# Replacements in a nanobody designed against a flavin reductase like protein

The target was the flavin reductase like domain-containing protein of a Planctomycetaceae bacterium.

Target sequence: MPIDHEPIDRVFKMTDREVWIVTAGHPARRGGLLATWVMQASIDRQSPVVLVGIAPNHFTRELVDETGAFAAHLLRPDQIDLAIKFALFSGRQMDKLAGLDLSEKETGSPVIHDTLCWLDCRVFARLDAGDRVFFWADVVRGEKRDDSRPLTEWQVMSHADDQTRAQLLADRQSDVKQQRPKGRAWRDNLPVFLTP

Starting nanobody, numbered sequentially along the chain: EVQLVESGGGLVQPGGSLRLSCAASGRTDGDNMMGWYRQAPGKGRELVAGIYGSGIPFGYADSVKGRFTISRDNAKNTLYLQMNSLRPEDTAVYYCAFFAPDPSVYGFGFLVYWGQGTLVTVSS

The two are predicted to dock like this:
Amino acid sequence: MPIDHEPIDRVFKMTDREVWIVTAGHPARRGGLLATWVMQASIDRQSPVVLVGIAPNHFTRELVDETGAFAAHLLRPDQIDLAIKFALFSGRQMDKLAGLDLSEKETGSPVIHDTLCWLDCRVFARLDAGDRVFFWADVVRGEKRDDSRPLTEWQVMSHADDQTRAQLLADRQSDVKQQRPKGRAWRDNLPVFLTP
Amino acid sequence: EVQLVESGGGLVQPGGSLRLSCAASGRTDGDNMMGWYRQAPGKGRELVAGIYGSGIPFGYADSVKGRFTISRDNAKNTLYLQMNSLRPEDTAVYYCAFFAPDPSVYGFGFLVYWGQGTLVTVSS
Repeated sequence: MPIDHEPIDRVFKMTDREVWIVTAGHPARRGGLLATWVMQASIDRQSPVVLVGIAPNHFTRELVDETGAFAAHLLRPDQIDLAIKFALFSGRQMDKLAGLDLSEKETGSPVIHDTLCWLDCRVFARLDAGDRVFFWADVVRGEKRDDSRPLTEWQVMSHADDQTRAQLLADRQSDVKQQRPKGRAWRDNLPVFLTP
Repeated sequence: EVQLVESGGGLVQPGGSLRLSCAASGRTDGDNMMGWYRQAPGKGRELVAGIYGSGIPFGYADSVKGRFTISRDNAKNTLYLQMNSLRPEDTAVYYCAFFAPDPSVYGFGFLVYWGQGTLVTVSS
């Protein structure tokens, strides 16, 4: 049965999400990416939790698997260039963290100092869902550094030039091509405990 | 396919006002994000103002804040720019932009459709 995408597209277009930079690793092997799939996953103030979904083919996912930790950052609206840097797929060939003012907090994950805020996170649960690996993490430290509103996906896209927009699209199209068979395989072979 | 037709440009004296309109047609069903851009002679195209599908504006360029107002009428698929207190440096071709998702991806995969532009000249 073919899906009528138009109403679904309208629902997804209603949302404009804050962009996060998720970083992982350690001084010898580190990286990060721009993500919108970062969610507060607990309402219990005594147990702050975030959920992050990272594509399996991205270097940052490997780093999170290796270290069991990550840092997550919201950006100020004046940090569009930084957002684009982490949104473009340069992969394993470029240390995107080079030249940034970094610190390490509780988990050892690289924390970018000059951002709106950061959360230092320790992974306690993981689910490989084919086209995404989901990580639940305890927030063990955090800091809000600025009172501005967070930078959003649409603000990044509206300020990017045509070449940058084209590259961002091409990167995502490549991701879909790589991830689709993984998603299909996962759906075809769901563990019994995940089936209704 | 989206088609955009801008109107409302023209010659106006400094301090004057103009109202630009952009009629969108084609596959425009939804709460797509839209914006007004401008391109002055010898310069690149720059964002003037953006508006969410909900009708909430954002992203006003500093040079137009307090003078320009973006709005939309989703029932008519029309985007507006009210330009008040016009200055010679506002002289540019103004373009309507319509942001649509690429049919193969969601997120960071927007296609941008442009109108042909409408010229605004501010001079005495």

Every structure and binding outcome here was computed rather than measured, with designs judged by how their modelled interfaces scored.

## Round 1: M33N+M34V

Both replacements fell in the nanobody's CDR1, where M33 lay against the target's D16 and W154 and M34 had no consistent target contact. The pair was predicted to diminish binding sharply relative to the starting design, which remained the current lead.

No reliable bound structure emerged. Asparagine may have fitted poorly beside the target's tryptophan, or valine may have disturbed the nanobody's fold, but the two effects could not be separated.

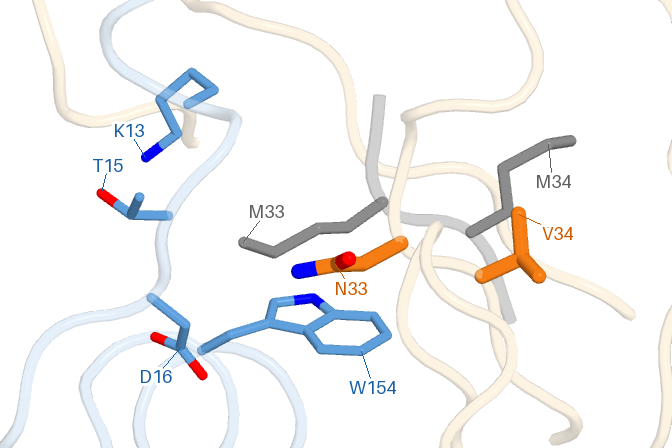
M33N+M34V near K13, D16 and W154, with old side chains in gray, new ones in orange and target residues in blue. Dashes in these pictures mark polar contacts in a single prediction; the discussion ignores those that don't recur across predictions.

## Round 2: D29S+M33I

The nanobody's D29, also in CDR1, sat close to the like-charged target residue E6, while M33 touched the target's D16 and W154. This variant scored far below the current lead and was dropped.

Its placement on the target was uncertain. Serine removed a possible repulsion, but isoleucine branches next to the backbone and may have been harder to accommodate than flexible methionine. Neither replacement could be blamed alone.

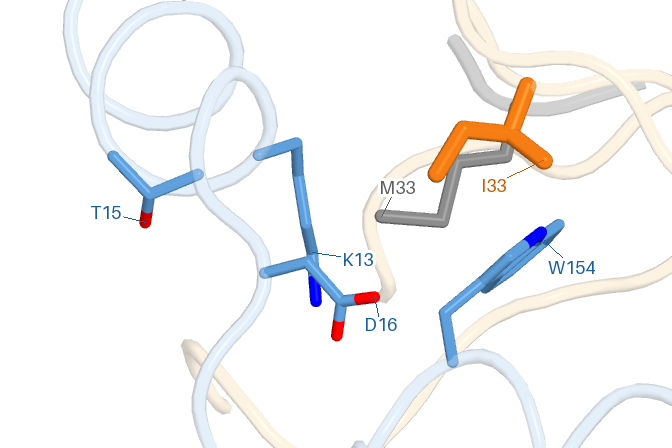
M33I beside the target's K13, D16 and W154.

## Round 3: F99E

F99, near the start of the nanobody's CDR3, rested on the target's W154 and S158. Glutamate here was predicted to impair binding severely, so phenylalanine stayed.

The variant could not be docked with confidence. It probably paid twice, losing an aromatic partner for the tryptophan and bringing a charge into a spot shielded from water.

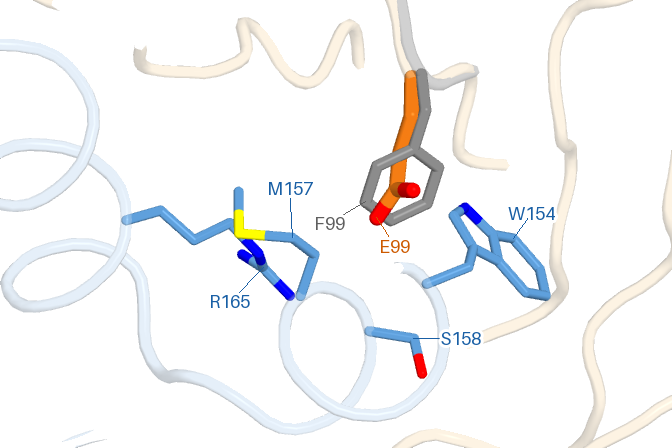
F99E overlaid on the earlier design's pose, with target residues W154, M157, S158 and R165.

## Round 4: D102F

In CDR3, the nanobody's D102 leaned against the target's L169. With phenylalanine in its place, the design scored well below the current lead and was set aside.

There was no dependable complex to inspect. A hydrophobic ring might seem a natural neighbor for leucine, but it may have been too bulky, and aspartate often shapes a turn by hydrogen bonding to nearby backbone.

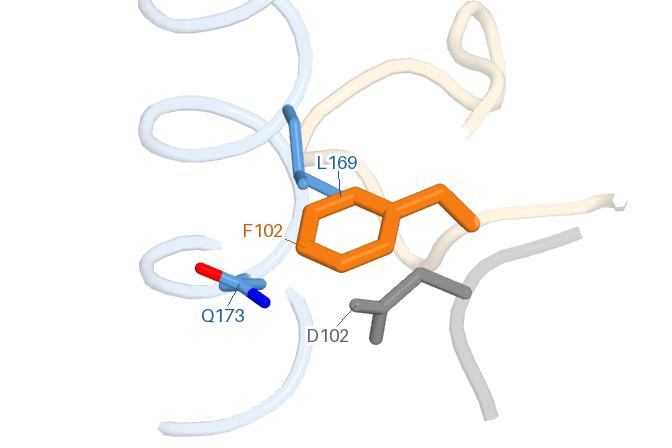
D102F superimposed on the earlier design's pose, next to the target's L169 and Q173.

## Round 5: D29S+V105P

The nanobody's D29 lay near the target's acidic E6, and V105 in CDR3 nestled against a target helix at R172, Q173 and V176. Together the replacements were predicted to diminish binding, and neither was kept.

The model left the binding mode unresolved. Proline restricts the backbone and may have bent the loop away from the helix. However, D29S was present too, as in round 2, and could have contributed.

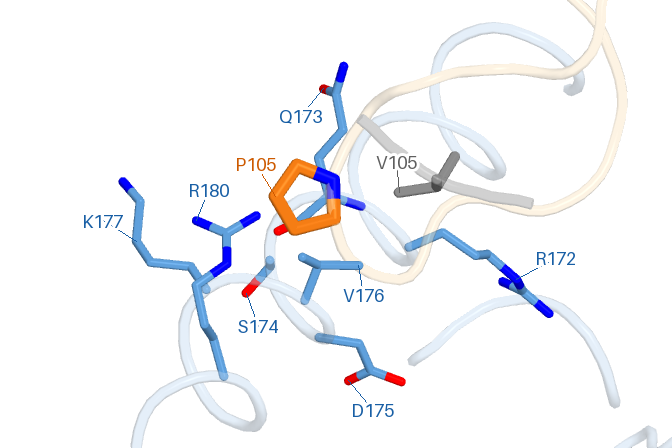
V105P placed on the earlier design's pose, near target residues R172, Q173, V176 and R180.

## Round 6: F58L

F58 in the nanobody's CDR2 covered the target's W154 and Q155. The leucine variant scored below the current lead and went no further.

Its bound arrangement was also uncertain. Leucine preserved the hydrophobic character, which suggested that the size or flat face of the ring mattered beside the target's tryptophan.

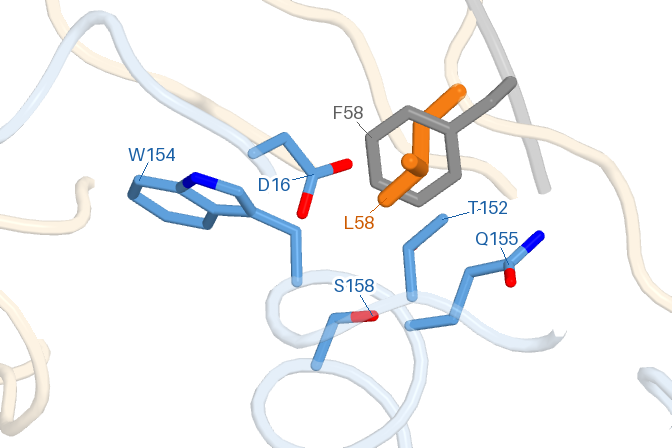
F58L with the target's D16, W154, Q155 and S158.

## Round 7: M33G

This replacement removed the side chain of the nanobody's M33, which had touched the target's D16 and W154. It was predicted to boost binding greatly, and the variant became the current lead.

G33 only grazed the target's W154, but contacts appeared elsewhere. The nanobody's D31 formed a salt bridge with the target's R10, while its S104 and F110 settled against the target's Q173 and S158, respectively. Clearing space, or freeing the backbone, probably let the loops seat better. That would fit the earlier asparagine and isoleucine variants, which both kept bulk here, although each carried a second replacement.

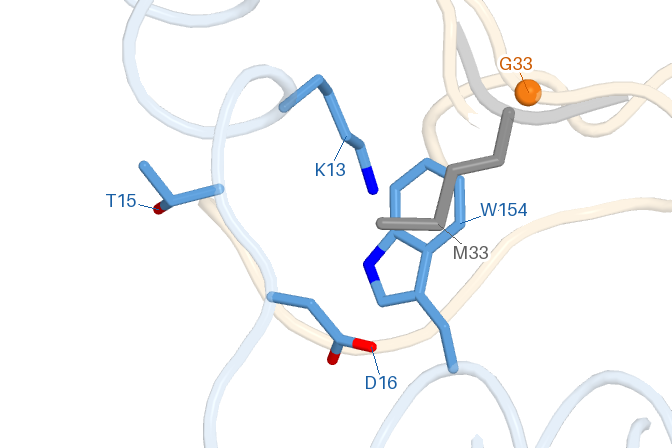
M33G near the target's K13, D16 and W154.

## Round 8: Y106N+L111Y

Both positions belonged to CDR3. In the current lead, Y106 hydrogen bonded to the target's H5 and lay across H5, I8, D9 and F12, whereas L111 only brushed the target's L169. The double replacement was predicted to improve binding, and both changes were carried forward.

N106 hydrogen bonded to the target's D9 and still touched F12. Y111 rested on the target's L169 and hydrogen bonded to Q173, a residue with which the nanobody's S104 lost contact. The nanobody's D29 also no longer sat close to the target's E6. Tyrosine plausibly suited this helix by offering a ring to the leucine and a hydroxyl to the glutamine, though either replacement could have driven the gain.

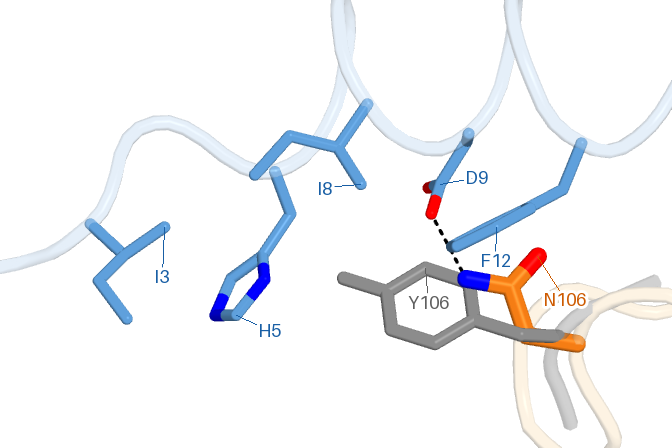
Y106N among target residues H5, I8, D9 and F12.

## Round 9: A100Y+V112F

The nanobody's A100 had no lasting contact with the target, while V112, late in CDR3, touched the target's R165. The design with both aromatic residues scored above the current lead and took its place.

Y100 reached the target's K13, and F112 lay against R165. Rings can pack along lysine and arginine side chains and attract their positive charges, so either might have helped. Elsewhere, the nanobody's D29 backbone hydrogen bonded to the target's R10, its framework R45 formed a salt bridge with the target's D162, and its P103 met the target's D9. In exchange, the nanobody's F58, N106 and G107 lost their respective links to the target's Q155, F12 and R17.

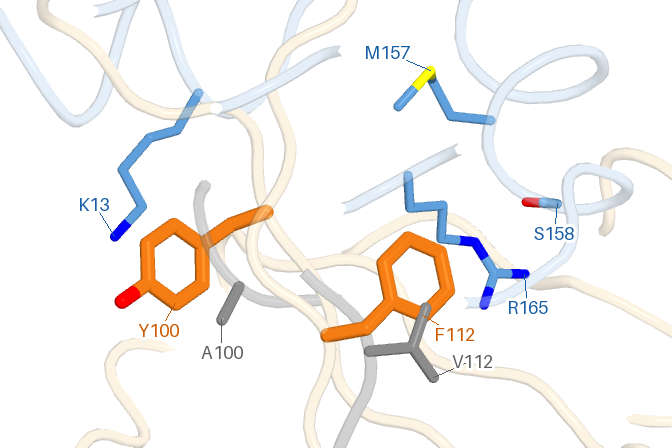
A100Y+V112F with the target's K13, M157, S158 and R165.

## Round 10: S104K

S104 in the nanobody's CDR3 made only glancing contact with the target's V176 and R180. Lysine was predicted to impair binding heavily, and the current lead stood.

K104 found no stable partner, although a salt bridge appeared between the nanobody's R27 and the target's E6. These contacts did not explain so large a drop. A positive charge may have been unwelcome near the target's arginines, or serine may have supported the loop's shape.

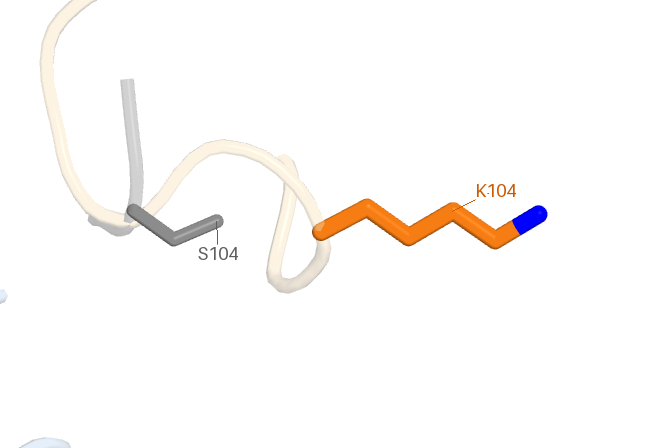
S104K with the old binder overlaid on the new pose, where no target residue was close enough to be drawn.

## Round 11: P101F

The nanobody's P101, in CDR3, sat against the target's K13. Introducing phenylalanine sent the design far below the current lead in score, so proline was retained.

No trustworthy complex was obtained. The large ring may have crowded the site, and the loop may have needed proline's rigidity.

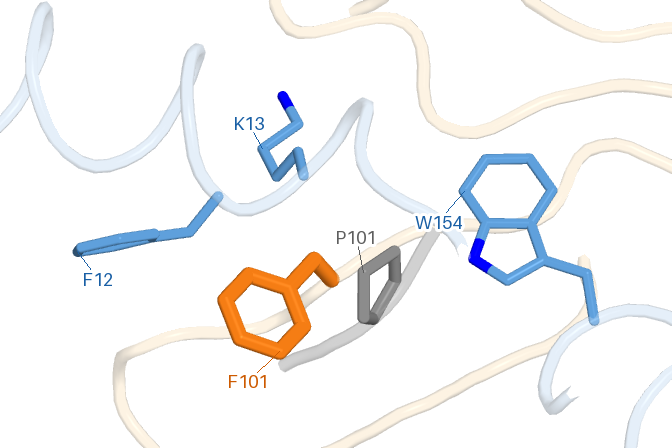
P101F laid onto the earlier design's pose, beside target residues F12, K13 and W154.

## Round 12: P101L

Here the same nanobody proline, in contact with the target's K13, was exchanged for leucine. This replacement was predicted to diminish binding steeply and was discarded.

Again the model could not settle on a bound structure. Similar results with an aromatic and an aliphatic residue suggested that hydrophobicity could not substitute for proline's compact, constrained shape.

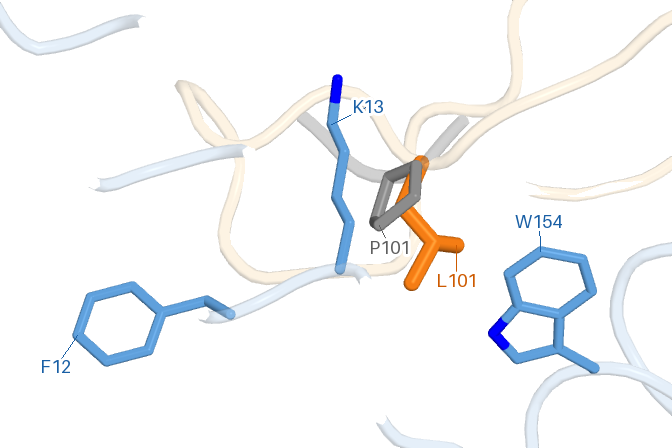
P101L next to the target's F12, K13 and W154.

## Round 13: G107W

G107 in the nanobody's CDR3 hydrogen bonded through its backbone to the target's R172. The tryptophan variant scored below the current lead and was not adopted.

W107 kept that bond and added packing against the target's T36 and R172. Its neighbor N106, however, lost its hydrogen bond and packing with the target's W37, instead making a backbone hydrogen bond to the target's R17. The nanobody's F58 regained the target's Q155. The bulky ring seemed to have rearranged the loop at a cost greater than its new contacts repaid.

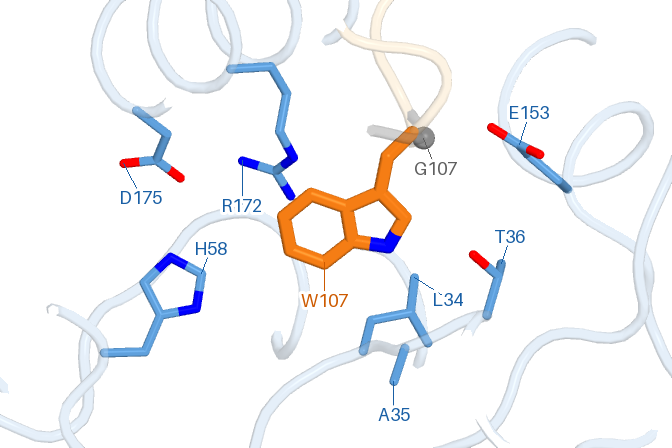
G107W among target residues including L34, T36, E153 and R172.

## Round 14: F108S

F108 in the nanobody's CDR3 occupied a pocket lined by the target's V19, L34, A35, T36, E153 and M157, and its backbone hydrogen bonded to E153. Serine was predicted to impair binding drastically, leaving the current lead unchanged.

The variant lacked a well-defined position on the target. A small polar side chain would leave this largely hydrophobic pocket empty, probably removing a main anchor.

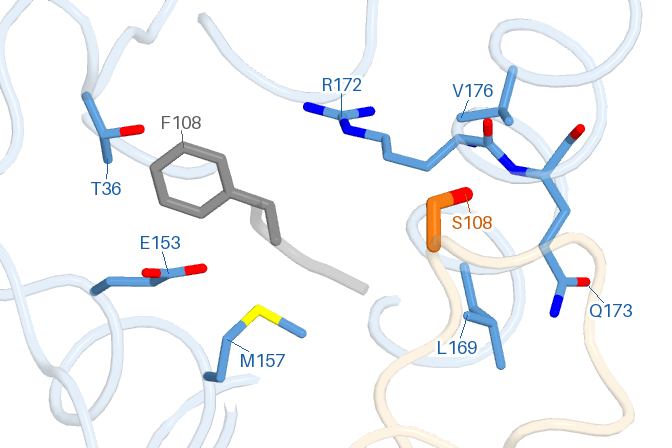
F108S overlaid on the earlier design's pose, with target residues including T36, E153, M157 and R172.

## Round 15: F112L

The nanobody's F112 lay against the target's R165. Exchanging it for leucine was predicted to diminish binding, and phenylalanine was kept.

L112 still touched the target's R165, and the nanobody's F58, F99 and N106 picked up the target's Q155, S158 and F12, respectively. But the nanobody's D29 lost its backbone hydrogen bond to the target's R10, its D31 stopped packing there, and its Y100 left the target's K13. A ring at position 112 apparently suited the arginine better and may have helped position the other loops.

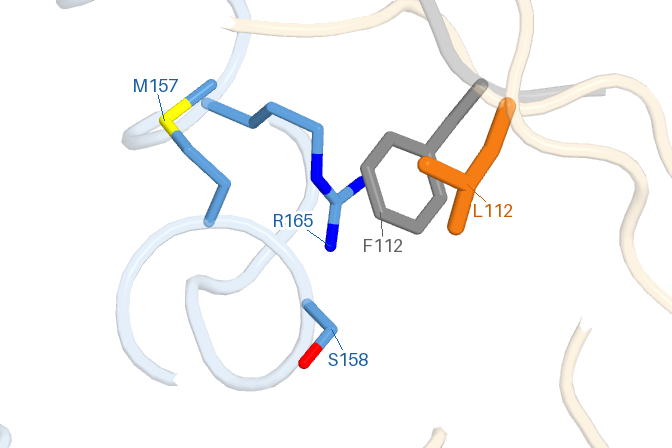
F112L beside the target's M157, S158 and R165.

## The final design

The best design was the one from round 9, carrying M33G+A100Y+Y106N+L111Y+V112F. It scored far above the starting nanobody, and its interface was predicted with confidence.

Final sequence: EVQLVESGGGLVQPGGSLRLSCAASGRTDGDNGMGWYRQAPGKGRELVAGIYGSGIPFGYADSVKGRFTISRDNAKNTLYLQMNSLRPEDTAVYYCAFFYPDPSVNGFGFYFYWGQGTLVTVSS

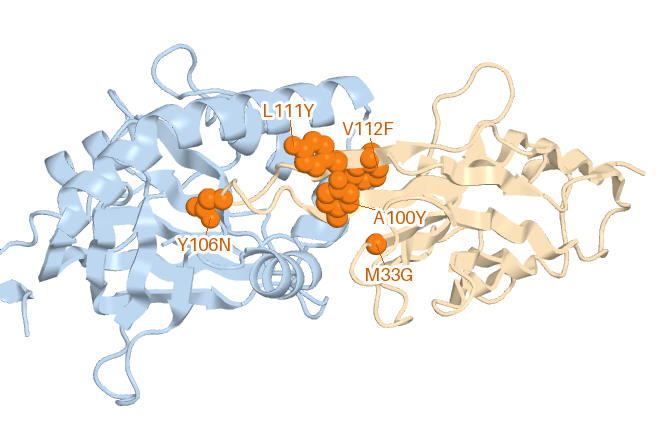
The whole final complex, with the target in pale blue, the binder in pale orange and side chains that differ from the start as orange spheres.

## What this target wants from a binder

The predictions favored an interface carried largely by aromatic side chains. The binder's F108 filled the pocket around the target's L34 and M157, while its Y52, F58, F99 and F110 gathered around the target's W154. The binder's F112 met the target's R165, with leucine a poorer substitute. Its Y100 and Y111 fitted against the target's K13 and L169, respectively, although each arrived with another replacement.

Complementary charges accompanied this packing in the model: the binder's D29, D31 and R45 paired with the target's K13, R10 and D162, respectively. The binder's N106, never tested alone, hydrogen bonded to the target's W37.

The predictions also favored small or shape-setting binder residues, with glycine at 33 and 107, proline at 101, aspartate at 102 and serine at 104. They argued against adding bulk at these positions, placing glutamate at 99, or giving up the rings at 58, 108 and 112.